User: A phenylalanine on one strand of my target, a DUF4286 family protein from Bacteroidota, sits amid the site covered by a 93-residue minibinder.

Target: MEVKESTANEMLYNVTVSIEPSLEPDWLLWMQTIHIPEVLKTQCFSRCVLSKVNGNEPNECTYSILYWAKDQVALNHYFNTYAEELQQQHKLRYDGNFVAFRTTMDLINTILA

Starting binder: GRATIDIDLPNDRRRLTEEEVEEAGERLAEAAENGADFVNISIGSTRIEVEVSVRALRRWAERYGTSPAAAFARSDPPFPPLFLFHASLRRRR

Predicted starting complex, target first:
Amino acid sequence: MEVKESTANEMLYNVTVSIEPSLEPDWLLWMQTIHIPEVLKTQCFSRCVLSKVNGNEPNECTYSILYWAKDQVALNHYFNTYAEELQQQHKLRYDGNFVAFRTTMDLINTILA
Amino acid sequence: GRATIDIDLPNDRRRLTEEEVEEAGERLAEAAENGADFVNISIGSTRIEVEVSVRALRRWAERYGTSPAAAFARSDPPFPPLFLFHASLRRRR
């Protein structure tokens, strides 16, 4: 079918979470099996990449959760309709034990090897 | 609740002074103490939303000697939190 190159309208939504080390196994399982799937079920995002950030501090448990939205409309729909509920689900489970950093980015291009 | 921290970055500077970094951390802590759990931080044209709690901020400070706002502000240039550890390399040694 037609290929990407036409991703000029895509938006990226990144959530970086620093989670308490003692909770890392539970958090990682819950994120992969419950939370991220529920975010994707909103159909506002087509893809998610979960990565552990390699840092200089041995006891740092920091992760990037990067979502792709097809355009700003989809991203706005997520924030207006679903984000509060899904963020509250995470907060209720991990309150006091995490810091989260959220930012959005315009996807300029995907360049393949 | 929600709060906002807006920090001007004059055209001829790329980063905050140490005093401005300290103030950002204090403002984040104050917002959390006043019940904010989402804080929008703007430094120049760079924006980030931080989700915190009083307990999480205290644990961060104990572990790193700084705040999430200060770590973000010390990035050069300020990066999404994905690169926060680069900023933490300026620990006091």
């Amino acid at each position: 079918m037609e290929v990407k190159e036409s991703t000029a309208n895509e938006m990226l939504y990144n959530v970086t979470v620093s989670i308490e080390p003692s909770l890392e196994p539970d958090w990682l399982l819950w994120m992969q099996t419950i939370h991220i799937p529920e975010v994707l079920k909103t159909q506002c995002f087509s893809r998610c990449v979960l990565s552990k950030v390699n840092g200089n501090e041995p006891n740092e448990c920091t992760y990037s959760i990067l979502y792709w939205a097809k355009d700003q409309v989809a991203l706005n729909h997520y924030f207006n309709t679903y984000a509060e509920e899904l963020q509250q689900q995470h907060k209720l489970r991990y309150d006091g034990n995490f810091v989260a950093f959220r930012t959005t980015m315009d996807l300029i291009n995907t360049i393949l090897a | 609740g929600r709060a906002t921290i807006d920090i001007d970055l004059p055209n001829d500077r790329r980063r905050l002074t140490e005093e401005e970094v300290e103030e950002a951390g204090e403002r984040l802590a104050e917002a959390a103490e006043n019940g904010a759990d989402f804080v929008n931080i703007s430094i120049g044209s760079t924006r980030i939303e931080v989700e915190v709690s009083v307990r999480a901020l205290r644990r961060w400070a104990e572990r790193y000697g700084t705040s999430p706002a200060a770590a973000f502000a010390r990035s050069d240039p300020p990066f999404p939190p994905l690169f926060l550890f680069h900023a933490s390399l300026r620990r006091r040694r």

How do they meet?

Reply: That residue is target Phe101, which lies against binder Ile48 and Val50. Their strand, the binder's third, pairs with the target backbone at Ala100 and Arg102, while binder helix 2 reaches target Glu20 and Glu60. All structures and outcomes here are computed predictions about the interface, not measurements.

User: Is the F79A+F83H variant a stronger binder?

Reply: No, it is predicted to be much weaker, with no reliable placement on the target. Neither binder loop phenylalanine steadily touches the target, so contacts don't explain the loss. One or both may support the binder's fold.

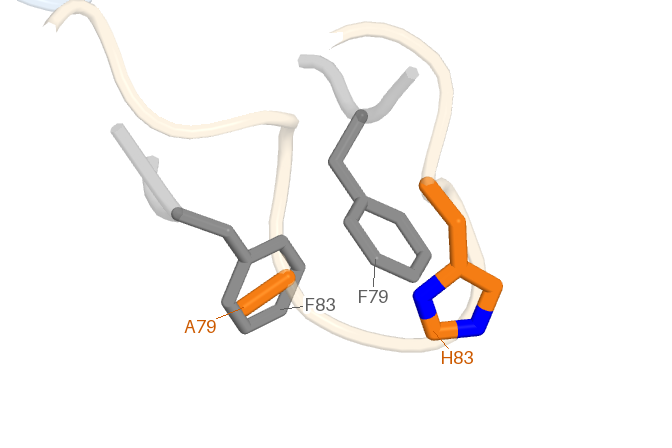
F79A+F83H overlaid on the parent's pose, with old side chains gray and new ones orange; target residues, blue elsewhere, are too distant to appear. Each close-up shows one of several predicted models, with close polar atoms joined by dashes; only those that persist from model to model count as bonds in the text.

User: Would you expect R55E+W60R+Y64W+F79A to help the binder engage?

Reply: Yes, it should help, and it becomes the parent sequence for subsequent mutations. In helix 2, binder Trp60 rested against target Ser18; Arg60 hydrogen-bonds to it and forms a salt bridge with target Glu60, plausibly suiting this acidic patch. Binder Trp64 stays against target Glu57 and Glu60 without tyrosine's hydrogen bond, position 55 still touches target Gly96, and Ala79 makes no steady contact. No single mutation can take the credit.

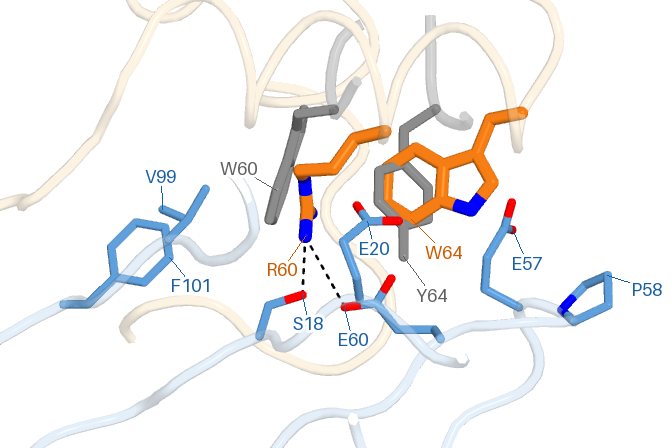
W60R+Y64W beside target Ser18, Glu20, Glu57 and Glu60.

User: Which better describes F38L+R59Y+D76E+A79P: stronger than the parent sequence, or weaker?

Reply: Much weaker in the prediction, with no dependable docking. Binder Arg59 lay against target Glu20 and hydrogen-bonded to Gly96 and Asn97, which tyrosine may not reproduce. On the binder, Glu76 also retains a negative charge that sat near target Glu57, Leu38 replaces a marginal contact, and Pro79 could distort its loop.

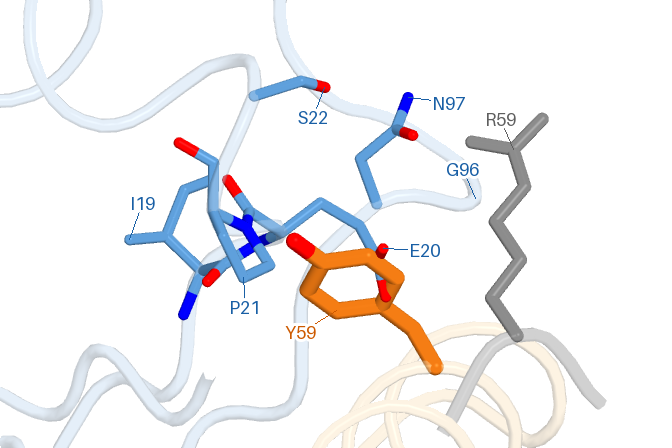
R59Y overlaid on the parent's pose, near target Glu20, Gly96 and Asn97.

User: Characterise the binding outcome of R59E+F72L.

Reply: Predicted binding is severely impaired, and no convincing complex emerges. Glutamate cannot donate binder Arg59's hydrogen bonds and may repel target Glu20. F72L also removes a helix 3 ring that met target Phe101, so either mutation could be responsible.

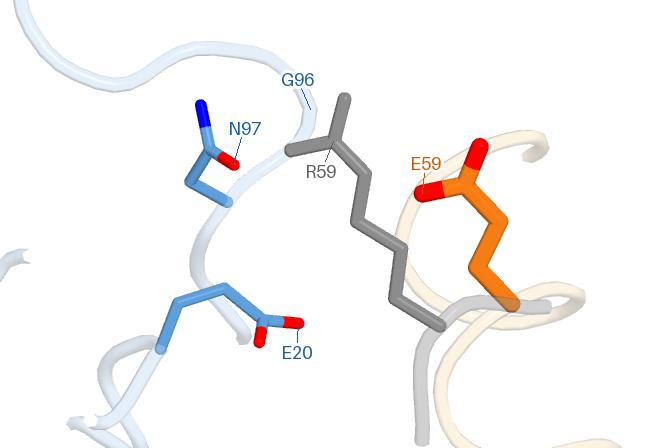
R59E with target Glu20, Gly96 and Asn97.

User: Is the E55K variant a stronger binder?

Reply: No, it is modelled as far weaker, without a settled position. Binder Glu55 merely rested on target Gly96, which doesn't explain so large an effect. Positive charge alone is an incomplete answer, since the starting binder docks with arginine here.

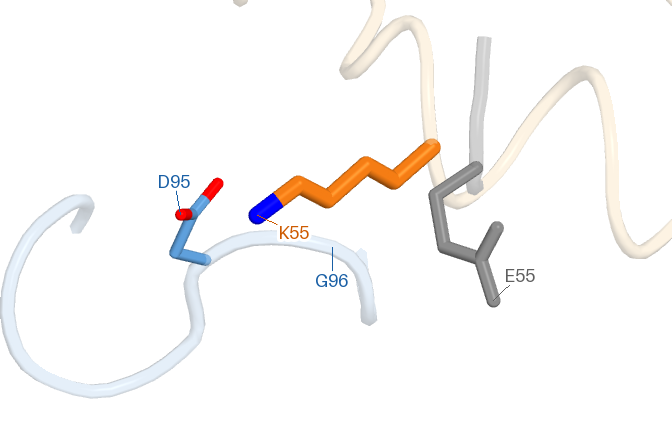
E55K near target Asp95 and Gly96.

User: Would you expect A56I to help engagement?

Reply: Yes, it is predicted to help, and it joins the parent sequence. Binder Ala56 offered a backbone hydrogen bond to target Gly96. Isoleucine reaches from helix 2 across target Glu20 and Gly96 through Val99, suggesting that its branched side chain fills spare room. Binder Arg59 gains a salt bridge to target Glu20, although binder Arg63 loses its contacts with target Pro21 and Asn59.

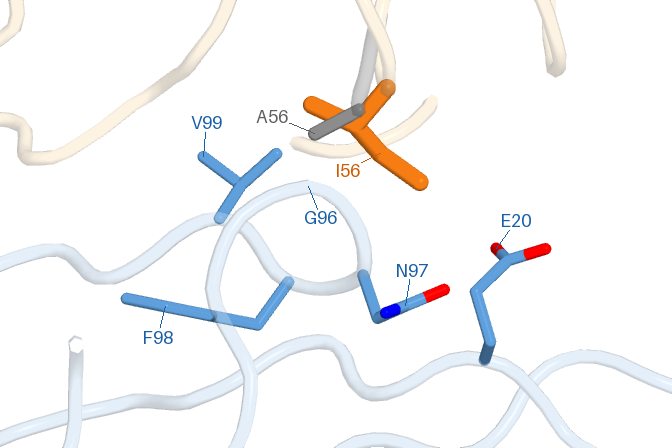
A56I among target Glu20, Gly96, Asn97, Phe98 and Val99.

User: Is F38Y+D76A stronger or weaker than the parent sequence?

Reply: Stronger, by prediction, and both mutations are carried forward. On strand 2, binder Phe38 only grazed target Gln87 and Arg102; tyrosine, with its added hydroxyl, hydrogen-bonds to Gln87 and leans on Lys91. Binder Glu51 also gains a salt bridge to that lysine. Binder Ala76 keeps the loop against target Phe101 while shedding a charge beside the ring. Either change could contribute.

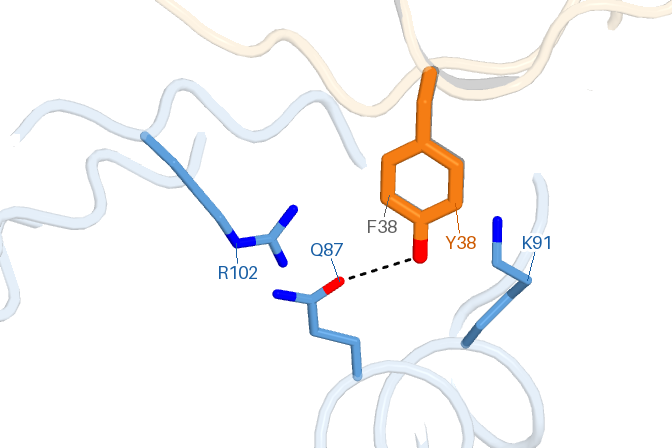
F38Y with target Gln87, Lys91 and Arg102.

User: How would you characterise binding with D37R+L82Q?

Reply: Greatly impaired in the prediction. Binder Asp37 paired with target Lys91; arginine puts a like charge there, despite reaching target Asp95. Binder Leu82 covered target Thr16 and Phe101, whereas polar glutamine finds no steady contact. Both loop changes look costly.

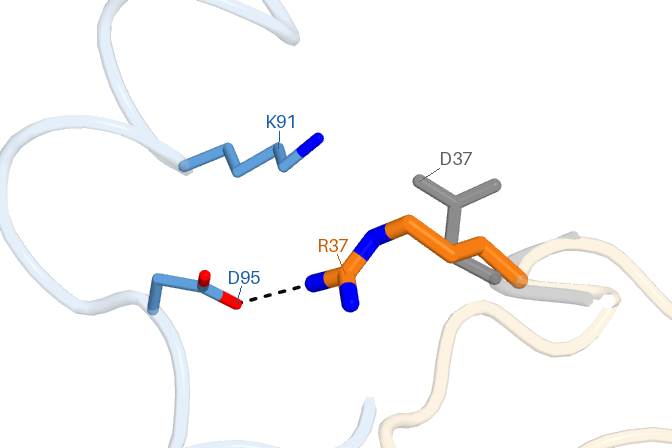
D37R beside target Lys91 and Asp95.

User: Does E49W+E51Y+I56L+R60Y make a stronger binder?

Reply: No, it is computed to be far weaker and cannot be placed reliably. Binder Glu51 formed salt bridges with target Lys91 and Arg102, and binder Arg60 with target Glu20; tyrosines can replace neither charge. Tryptophan adds bulk to the paired strand and leucine reshapes binder Ile56's broad contact, so the cause may be shared.

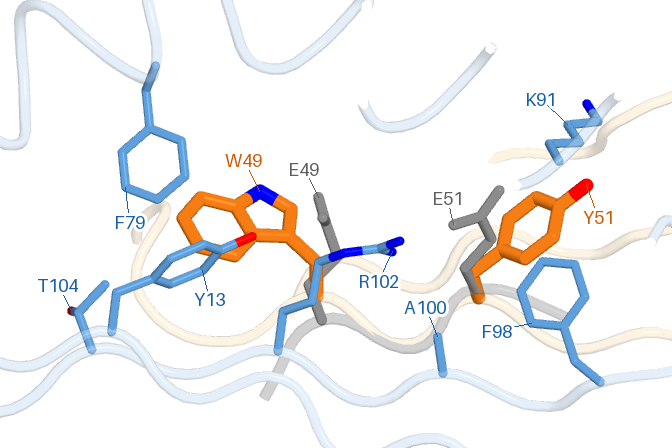
E51Y+E49W near target Lys91, Phe98, Ala100 and Arg102.

User: Should D37R alone help the binder engage?

Reply: No, it is expected to hinder engagement greatly. The binder trades its salt bridge with target Lys91 for one with Asp95, and binder Tyr38 loses its hydrogen bond to target Gln87. The new pairing apparently cannot replace that arrangement.

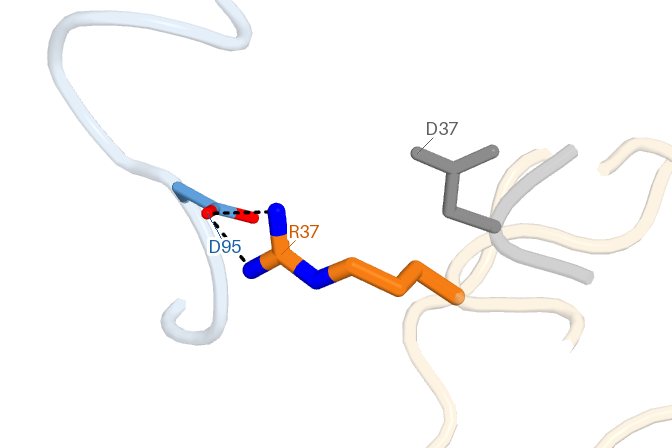
D37R near target Asp95, with the parent overlaid on the new pose.

User: Which describes I5A+F83H, stronger or weaker?

Reply: Much weaker, as modelled. Neither binder position, in strand 1 and a loop respectively, steadily contacts the target before or after. Yet binder Asp37, Tyr38 and Ile48 lose contacts with target Lys91, Gln87 and Phe101, suggesting an indirect effect through the fold. F83H has now appeared in two weakened predictions, though never alone.

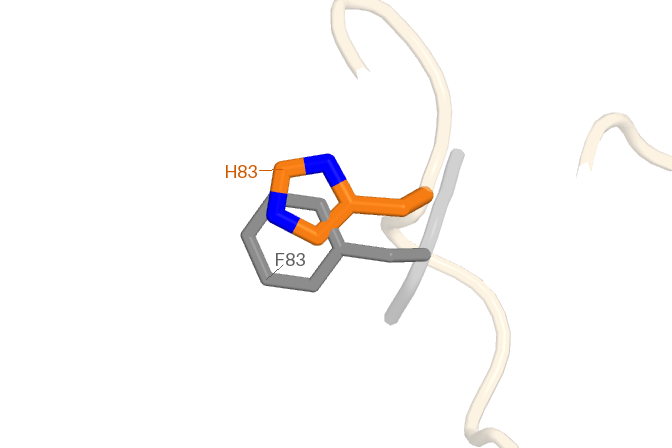
F83H, with no target residue near enough to draw.

User: Characterise the outcome of D8T+S75I.

Reply: Binding is predicted to suffer badly, leaving the docking uncertain. Binder Ser75, in helix 3, sat against target Val99, where isoleucine may be too bulky. Binder Asp8 had no steady target contact, but changing its loop could also matter.

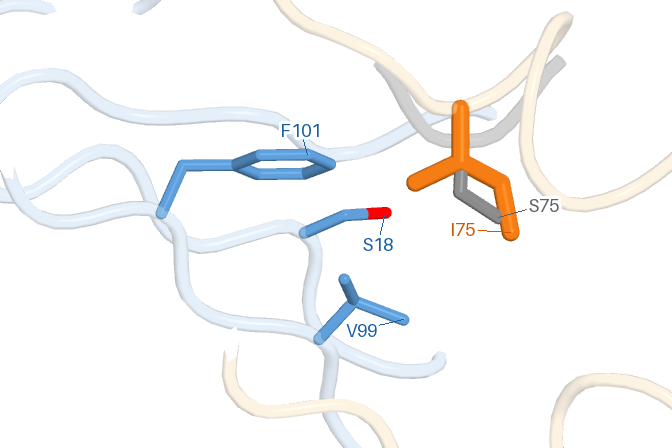
S75I with target Ser18, Val99 and Phe101.

User: Is R47K+E51S+E55R+R59Q a stronger binder?

Reply: No, the prediction is far weaker binding, with no trustworthy arrangement. Serine cannot keep binder Glu51's salt bridges to target Lys91 and Arg102, nor glutamine binder Arg59's to target Glu20. Binder positions 47 and 55 only brushed the target, although E55K shows that such positions can matter.

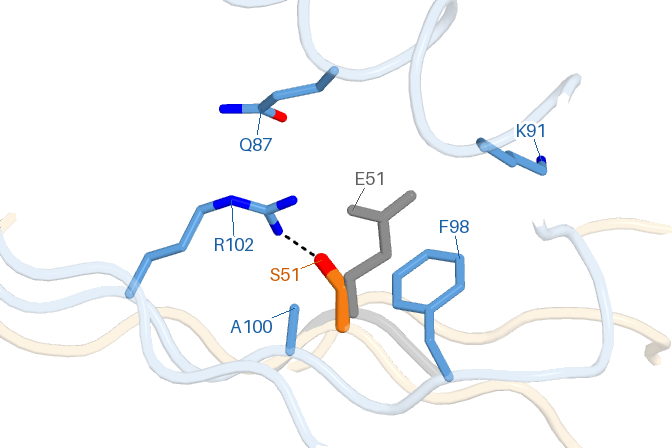
E51S near target Lys91, Phe98, Ala100 and Arg102.

User: Would you expect L82Q alone to help?

Reply: No, it should hinder engagement severely. Binder Leu82 lay on target Thr16 and Phe101, while glutamine meets Thr103 instead. The links from binder Tyr38 to target Gln87 and binder Glu51 to target Lys91 also disappear, so this hydrophobic contact may steady the wider interface.

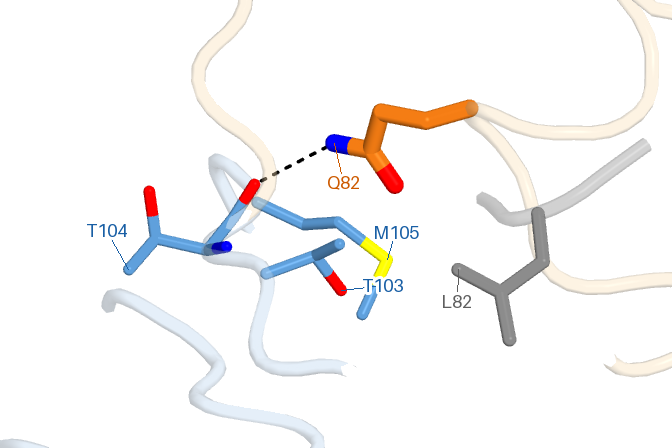
L82Q beside target Thr103, Thr104 and Met105, with the parent overlaid on the new pose.

User: Is E49N+V50R+R59F+W64I stronger or weaker than the parent sequence?

Reply: Far weaker by prediction, with no clear binding position. V50R puts a long, charged side chain where binder valine met target Phe101, and R59F removes polar links to target Glu20, Gly96 and Asn97. Both are plausible causes, though E49N also alters the paired strand and W64I removes a ring lying on target Glu60.

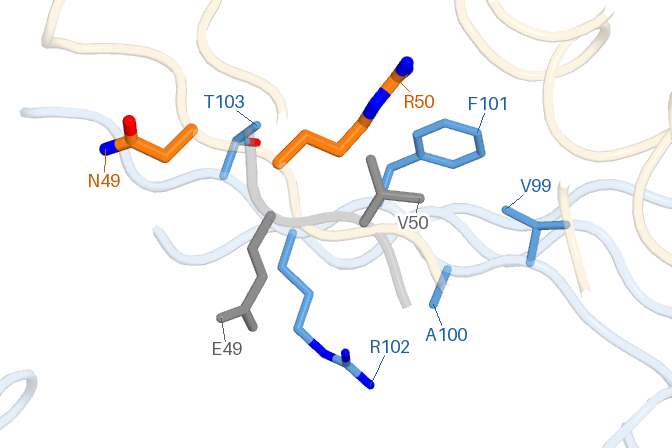
E49N+V50R overlaid on the parent's pose, along target Val99 through Thr103.

User: Characterise binding for R47Q+I48L+E51R+R74Q.

Reply: Heavily impaired, as computed, and no reliable complex forms. E51R reverses a charge facing target Lys91 and Arg102, probably causing repulsion. R74Q removes a salt bridge to target Glu60, I48L reshapes a contact with target Phe101 and Thr103, and R47Q changes a glancing one. Their effects cannot be separated.

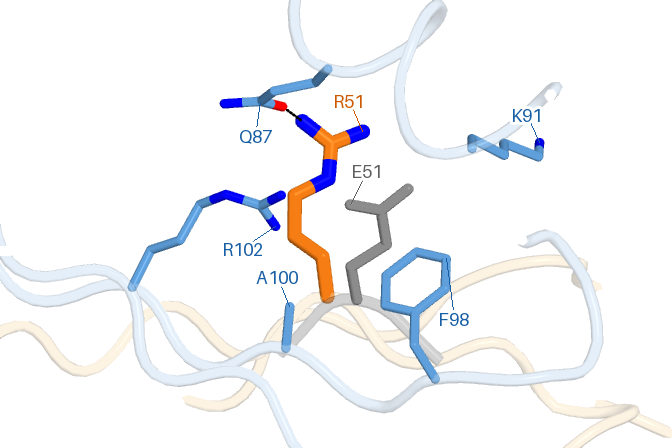
E51R with target Gln87, Lys91 and Arg102.

User: Which design comes out best overall?

Reply: The one carrying F38Y+R55E+A56I+W60R+Y64W+D76A+F79A. It is predicted to bind far better than the start, with a confidently modelled interface.

Final binder: GRATIDIDLPNDRRRLTEEEVEEAGERLAEAAENGADYVNISIGSTRIEVEVSVEILRRRAERWGTSPAAAFARSAPPAPPLFLFHASLRRRR

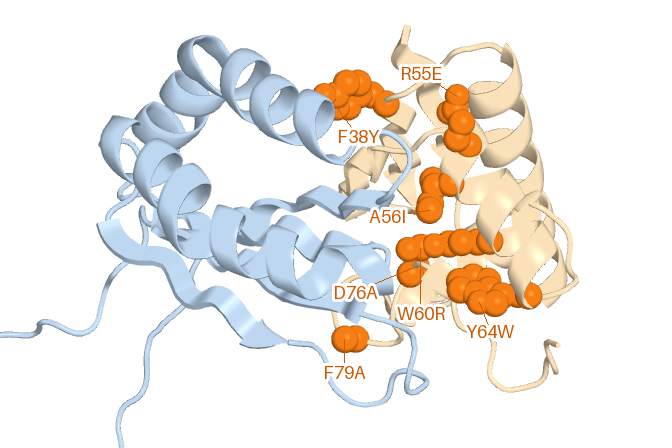
The final complex, with the target pale blue, the binder pale orange and side chains that differ from the start as orange spheres.

User: What does this target want from a binder?

Reply: The predictions favor backbone pairing from binder positions 49 and 51 to target Arg102 and Ala100, with hydrophobic cover for target Phe101 from binder Ile48, Val50, Phe72, Ala76 and Leu82. Binder Ile56 supplies branched bulk beside target Gly96 through Val99.

Around that center they favor matched charges: acidic binder residues 37 and 51 facing target Lys91, with 51 also reaching Arg102, and binder arginines 59, 60, 63 and 74 facing target Glu20 or Glu60. Binder Tyr38 adds a hydrogen bond to target Gln87.

Single mutations support binder Asp37, Glu55, Ile56 and Leu82 most directly; the rest is inferred from contacts and combined changes. The predictions argue against reversing the paired charges, putting lysine at binder position 55 or making the cover over target Phe101 polar. They also suggest caution with binder Ile5 and Phe83, hydrophobic residues that may support the interface without touching the target.